Engineer: What surface does this binder cover on its target, a bacterial peptide-methionine (R)-S-oxide reductase?

The target sequence is MSHDEDRSEGWRSFLPAGAEGDELGIDDDLAPLELDEGEWRARLDEAAFDVLREEGTERAFTHELNDEKRAGLYLCAGCGLPLFTSQMKYDSGTGWPSFYDCIDGHLDTRRDFKLFVPRTEYHCARCGGHQGHVFGDGPRPTGKRYCNNGVALRFVPRDGE

The starting design, an 81-residue minibinder, is RSAKEEEEYLKRKFEEAKDIILAELRDAAKGVPEGEEHLKEFKKLVPPYREAGGLVALTQFIEEGGYYLNQIKKARRRANR

Computed backbone of the complex, before any changes:
């Protein structure tokens, strides 16, 4: 068993005891999920659709996940793929939920040349939903800051309440 | 590089990013009154971000540019209906 497969499974320690992931809306199948626009609009509210499917950005300091501190998982709001654990989250002071790492293999990146100011965009590896941009101004151990739109995430607490 | 040299470098990079972003927002907002209002709101962010300084302020300012570009594009779509 490769060491990388073991690391990609570590997020499961953040599941509530005795719960099955599918009952919590968690879906770790990495096969691409492709839906048409109507299906996405039926699944997502307008703000989440704007971010996940049209690469919008939410206004800074507006999403409640900025202040979320509980142990748990941050899922793609579009498809339920786990993207971050609470252990990866930190307070950046930027007004967007921030993470110094991601669950291995669950995000893909691309260069973003909007504004002619290059940035590295990242999105859910399963559904392709836009999540945010990653920067090199984050804390140790990675030096990275994954700057995420809160409406693109759904939080599942490990301890239920 | 000293802390002072880094500060000066980042001030220069902020002004470069500001000029690029403003040019792009102006272009996107041209002929769209609601878009022009979004451009005006973005311009109000320039002085406080310039004053804050540093790398995080620079990257956060660029993210604000992305937000306002998106708002202007939405305004353009509404105007074209």
């Amino acid at each position: 068993m490769s060491h990388d497969e073991d690391r990609s499974e570590g997020w499961r320690s953040f599941l509530p005891a005795g719960a099955e992931g599918d009952e919590l809306g968690i879906d770790d199948d990495l096969a691409p999920l492709e839906l048409d626009e109507g299906e996405w609009r039926a699944r997502l509210d307008e703000a989440a659709f704007d971010v996940l499917r049209e690469e919008g950005t939410e206004r800074a300091f507006t999403h409640e996940l900025n202040d979320e501190k509980r142990a748990g998982l941050y899922l793609c709001a579009g498809c339920g793929l786990p993207l971050f654990t609470s252990q990866m989250k930190y307070d950046s002071g930027t007004g967007w939920p921030s993470f110094y790492d991601c669950i291995d293999g669950h995000l893909d990146t691309r260069r973003d040349f909007k504004l002619f100011v290059p940035r590295t965009e990242y999105h859910c590896a399963r559904c392709g939903g836009h999540q945010g941009h990653v920067f090199g101004d984050g804390p140790r151990p990675t030096g990275k800051r994954y700057c995420n739109n809160g409406v693109a995430l759904r939080f599942v607490p490990r301890d239920g309440e | 590089r000293s802390a002072k040299e880094e500060e000066e470098y980042l001030k220069r990079k902020f002004e470069e990013a500001k000029d690029i972003i403003l040019a792009e927002l102006r272009d996107a907002a041209k002929g769209v009154p609601e878009g022009e209002e979004h451009l005006k709101e973005f311009k109000k962010l320039v002085p406080p971000y310039r004053e804050a300084g540093g790398l995080v302020a620079l990257t956060q300012f660029i993210e604000e540019g992305g937000y306002y570009l998106n708002q202007i594009k939405k305004a353009r779509r509404r105007a074209n209906r």

Analyst: Mostly loops and strands. The binder's first helix lies against a hydrophobic target loop carrying Leu115, Phe116 and Val117. Its third helix crosses the target's Trp96, His133 and Phe135, with charged Arg119 and Asp137 nearby. Every structure here, and every gain, loss or tie, is computed rather than measured.

Engineer: Is the E24M mutant a better binder than the starting design?

Analyst: No, it's predicted to be poorer. The binder's Glu24, in the first helix, rests against the target's Leu115 and Phe116 and hydrogen-bonds to the Leu115 backbone. Methionine cannot make that bond, which may matter, but its placement is too uncertain to tell.

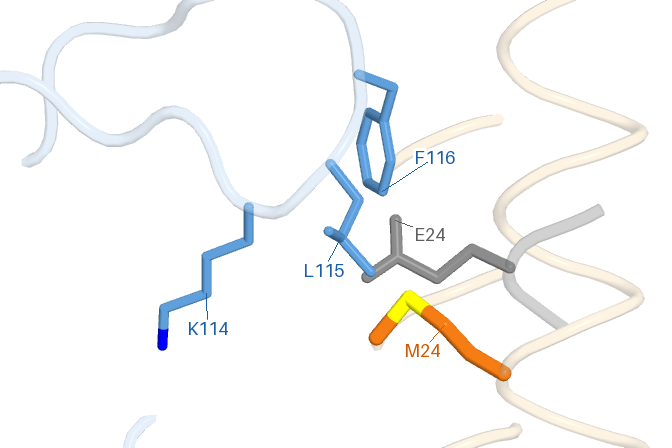
E24M is shown with the old side chain in gray, the new one in orange, and target residues Lys114, Leu115 and Phe116 in blue. Throughout, dashed lines are the polar contacts of just the one model drawn; only those that persist from model to model count as bonds in the text.

Engineer: Is binding preserved with T59N?

Analyst: Preserved and greatly improved, by prediction, so this becomes the running best. The binder's Thr59, in the third helix, touches the target's Phe135 and hydrogen-bonds to Asp137 and Arg145. Asparagine keeps all but the Arg145 bond. Elsewhere, binder Glu64 gains contact with target Trp96, while binder Ile21 leaves target Leu115. Asparagine may seat the helix better, though these contacts don't explain so large a gain.

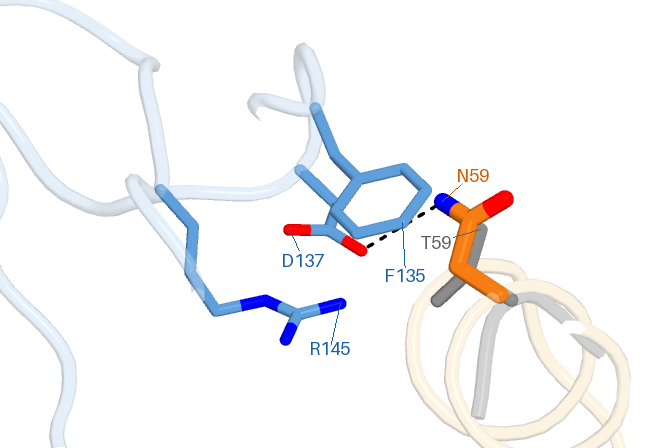
T59N is shown with target residues Phe135, Asp137 and Arg145.

Engineer: Is complex formation favoured or disfavoured by N59R?

Analyst: Strongly disfavoured in the predictions. Arginine stays against the target's Phe135 and forms a salt bridge with Asp137, but binder Leu55 loses Asp137 and binder Glu24 loses target Phe116. The longer side chain probably disturbs the surrounding fit despite its complementary charge.

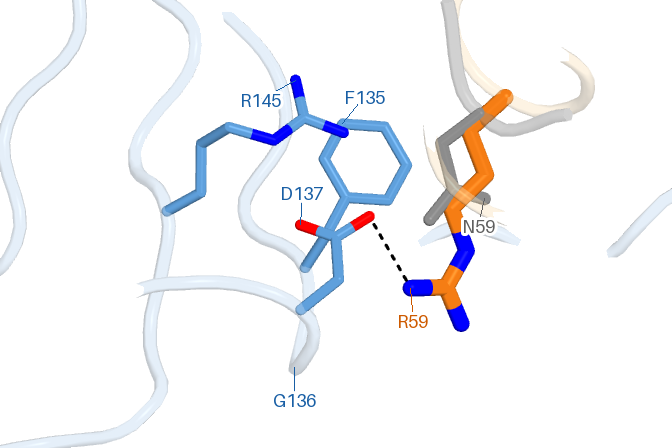
N59R is shown with target residues Phe135, Gly136, Asp137 and Arg145.

Engineer: Any binding penalty from E63D?

Analyst: Yes, a large predicted penalty. The binder's Glu63, in the third helix, nestles against the target's Trp96, His133 and Phe135, with a hydrogen bond to His133 and a salt bridge to Arg119. Aspartate keeps the charge but is a carbon shorter. It may not reach those partners, though there is no reliable structure to check.

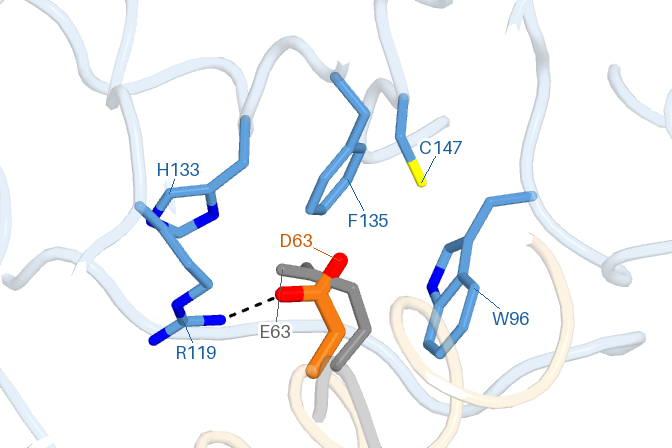
E63D is shown with target residues Trp96, Arg119, His133, Phe135 and Cys147.

Engineer: Say we put L55R into the binder. Gain, loss or no real difference?

Analyst: No real difference is expected, so Leu55 stays. Either side chain at this third-helix position leans on the target's Asp137. Arginine forms no salt bridge there, so placing opposite charges close together need not bring a benefit.

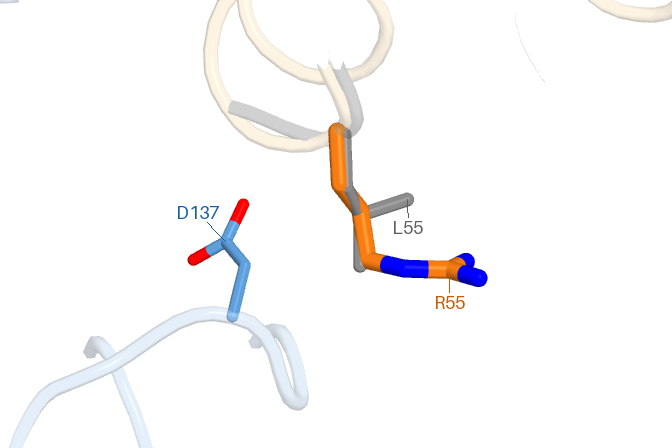
L55R is shown with target residue Asp137.

Engineer: Does I21E make a better binder than the running best?

Analyst: No, a poorer one, as modelled. In the running best, Ile21 of the first helix has no consistent target contact, and glutamate only grazes the target's Leu115. The contacts explain little, but a charge may be unwelcome beside that hydrophobic loop.

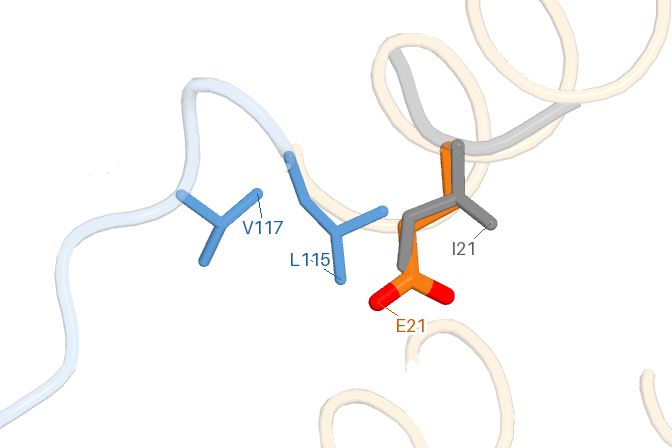
I21E is shown with target residues Leu115 and Val117.

Engineer: Does the N59Y mutant preserve binding?

Analyst: No, predicted binding falls sharply, and no dependable bound arrangement emerges. A tyrosine ring may be too bulky for the spot where the binder's Asn59 meets the target's Phe135 and hydrogen-bonds to Asp137.

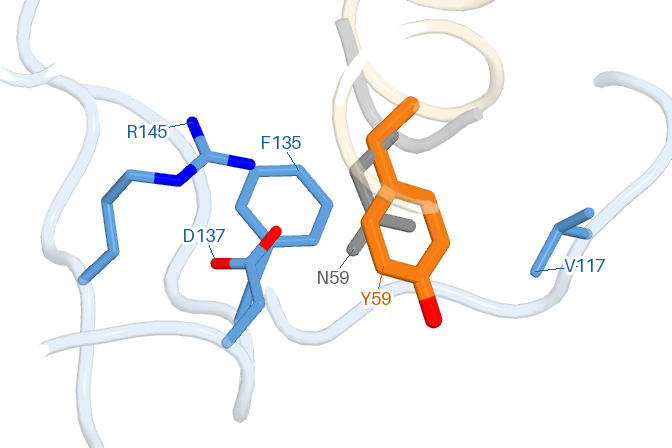
N59Y is shown with target residues Val117, Phe135, Asp137 and Arg145.

Engineer: Does Y67E favour or disfavour the complex?

Analyst: It's computed to disfavour it heavily. The binder's Tyr67, in the third helix, lies along the target's Thr57, Glu58 and Arg59. Glutamate holds only Thr57, albeit with a hydrogen bond. Binder Glu24 and Leu69 also lose target Leu115, and binder Glu63 loses target Trp96. The broad ring seems to support packing well beyond its own site.

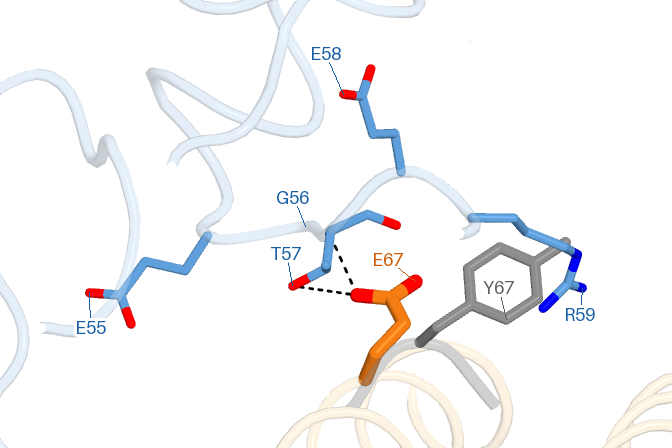
Y67E is shown with target residues Glu55, Gly56, Thr57, Glu58 and Arg59.

Engineer: Does N59K carry a binding penalty?

Analyst: Yes, a heavy one is predicted. Lysine could in principle pair with the target's Asp137, the hydrogen-bond partner of binder Asn59, but this mutant cannot be placed with confidence. As with arginine, a positive charge apparently cannot make up for extra length.

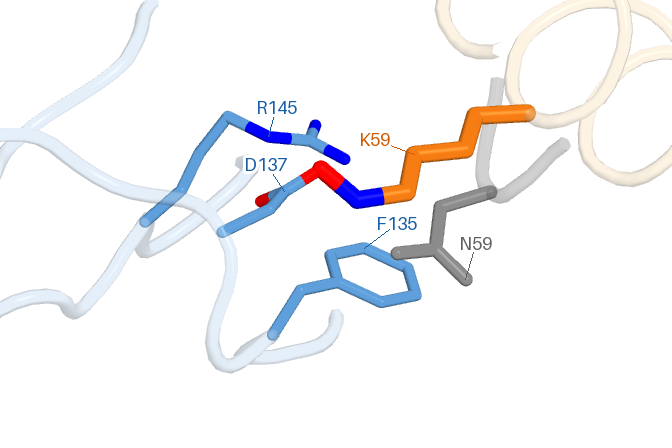
N59K is shown with target residues Phe135, Asp137 and Arg145.

Engineer: Suppose we introduce Y68Q. Does binding rise, fall or hold?

Analyst: It's predicted to hold about level, and the change isn't kept. The binder's Tyr68, in the third helix, only brushes the target's Arg59. Glutamine makes no lasting contact, while binder Tyr67 gains a hydrogen bond to Arg59. Position 68 looks peripheral.

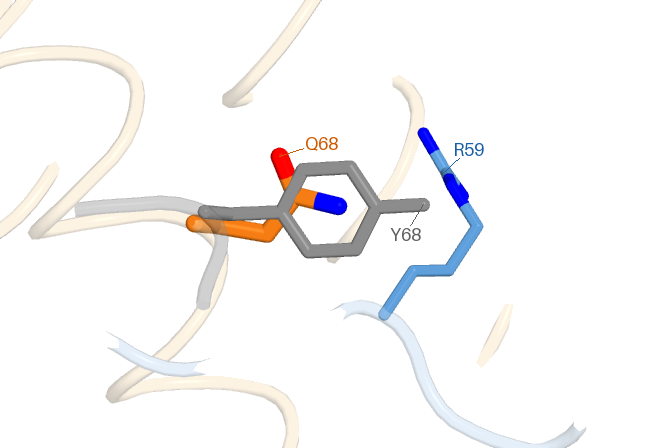
Y68Q is shown with target residue Arg59.

Engineer: Is the E63M version a better binder than the running best?

Analyst: No, it's expected to bind less well. Methionine keeps glutamate's contacts with the target's Trp96, His133 and Phe135 and adds Cys147, but gives up the Arg119 salt bridge and the His133 hydrogen bond. Extra nonpolar contact seems a poor trade for those polar bonds.

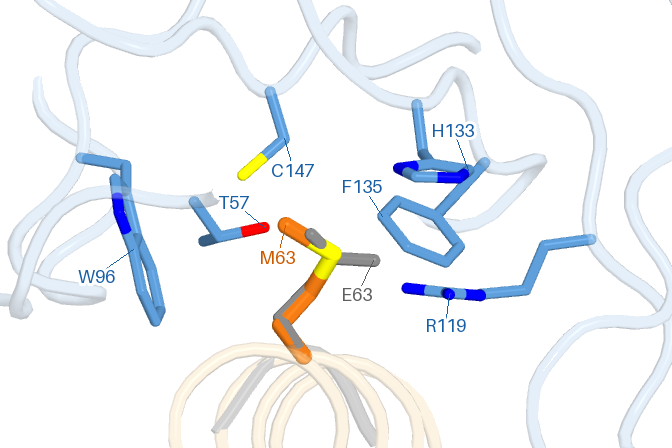
E63M is shown with target residues Thr57, Trp96, Arg119, His133, Phe135 and Cys147.

Engineer: Is binding maintained with E24R?

Analyst: Maintained and improved, according to the predictions, so E24R joins T59N in the running best. Just before this change, binder Glu24 touches the target's Leu115 and Phe116 without its original hydrogen bond. Arginine keeps that packing and bonds to the backbone of target Lys114. Its long stem probably suits the hydrophobic side chains, while its tip can donate to a backbone carbonyl.

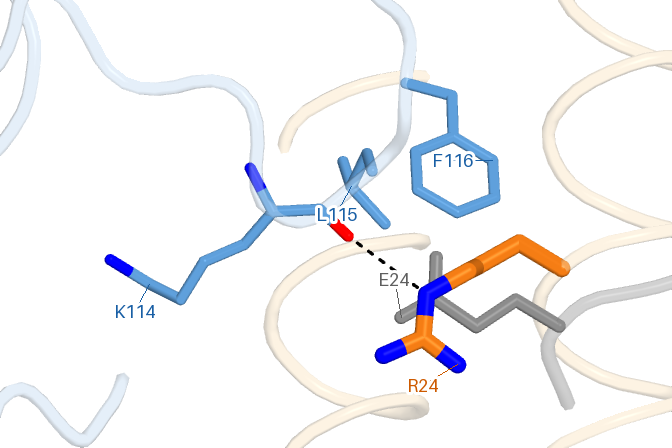
E24R is shown with target residues Lys114, Leu115 and Phe116.

Engineer: Is complex formation helped or hindered by R24I?

Analyst: Hindered, as computed. Isoleucine still meets the target's Leu115 and Phe116, but the bond to the Lys114 backbone goes, and binder Ile20 and Ile21 lose target Val117. Together with the methionine result, this suggests that hydrophobicity alone is not enough at position 24.

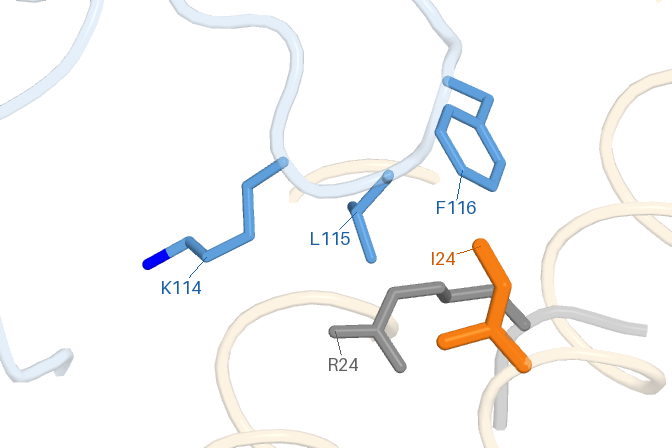
R24I is shown with target residues Lys114, Leu115 and Phe116.

Engineer: Any cost to binding from V56R?

Analyst: Yes, there's a predicted cost. The binder's Val56, in the third helix, sits against the target's Asp137. Arginine keeps that contact, reaches target Thr94 and hydrogen-bonds to the Ser92 backbone, so the contacts don't account for the loss. Confining a flexible, charged side chain and stripping its water may cost more than it returns.

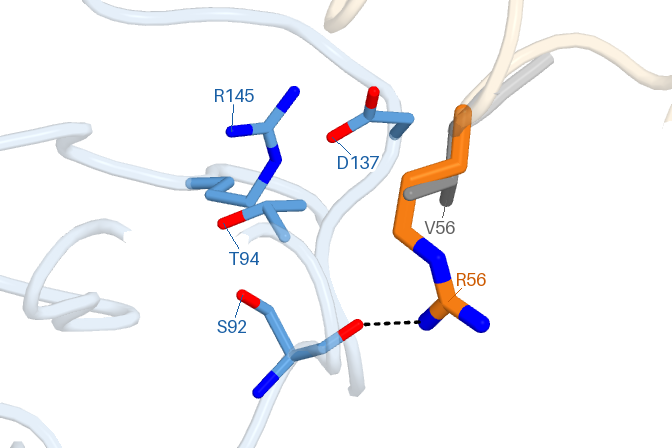
V56R is shown with target residues Ser92, Thr94, Asp137 and Arg145.

Engineer: Say we build in N59I. Gain, loss or much the same?

Analyst: A large predicted loss, with no trustworthy picture of the complex. Isoleucine is fairly compact, but its side chain cannot hydrogen-bond to the target's Asp137 as the binder's Asn59 does. This position appears to need polarity as well as modest size.

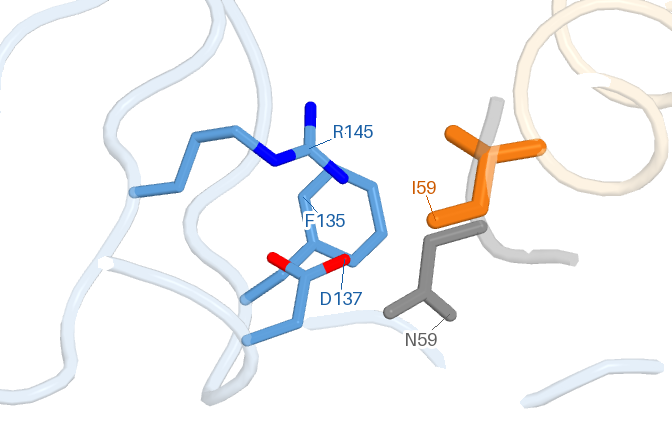
N59I is shown with target residues Phe135, Asp137 and Arg145.

Engineer: Does the Q60A mutant bind better than the running best?

Analyst: Yes, it's predicted to, and the change is kept. The binder's Gln60, in the third helix, touches the target's Thr94 and hydrogen-bonds to its backbone. Alanine keeps the contact without the bond. That alone doesn't explain a gain, but alanine favours helices and may fit more easily against this loop.

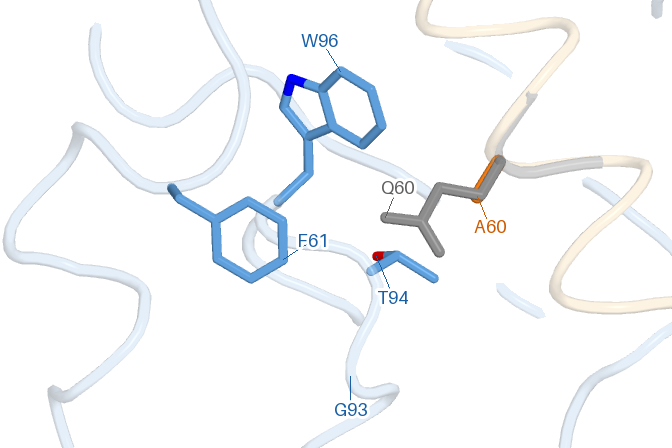
Q60A is shown with target residues Phe61, Gly93, Thr94 and Trp96.

Engineer: Which design is best overall?

Analyst: E24R+T59N+Q60A, which has a confidently modelled interface and is predicted to bind far better than the start.

Its sequence is RSAKEEEEYLKRKFEEAKDIILARLRDAAKGVPEGEEHLKEFKKLVPPYREAGGLVALNAFIEEGGYYLNQIKKARRRANR

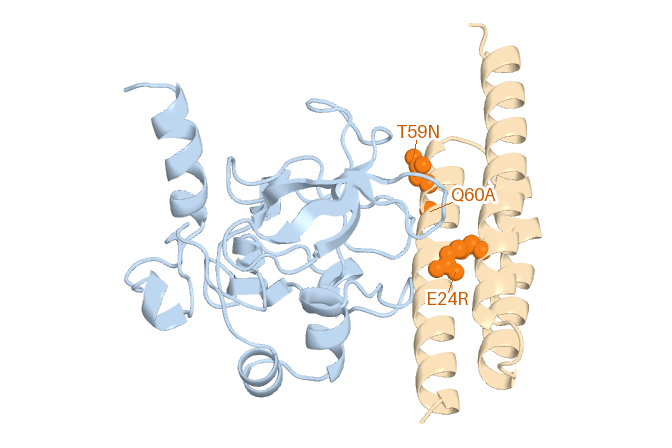
The whole final complex is shown with the target in pale blue, the binder in pale orange, and the side chains of E24R+T59N+Q60A as orange spheres.

Engineer: So what does this target want from a binder?

Analyst: On the binder's third helix, the predictions favour a compact, polar asparagine at 59 against the target's Phe135 and Asp137. They favour glutamate at 63, with the reach and charge for target Arg119 and His133, and tyrosine at 67 along the target loop from Thr57 to Arg59. Smaller side chains fare better at 56 and 60: valine over arginine, and alanine over glutamine.

On the first helix, they favour keeping Ile21 beside the target's hydrophobic loop, with arginine at 24 to pack against that loop and bond to its backbone. Binder positions 55 and 68 tolerate the changes tried.

The predictions argue against long, bulky or nonpolar residues at binder position 59, a shorter or nonpolar one at 63, glutamate at 21 or 67, and purely hydrophobic ones at 24. An added salt bridge or hydrogen bond appears to help only when the side chain making it also fits.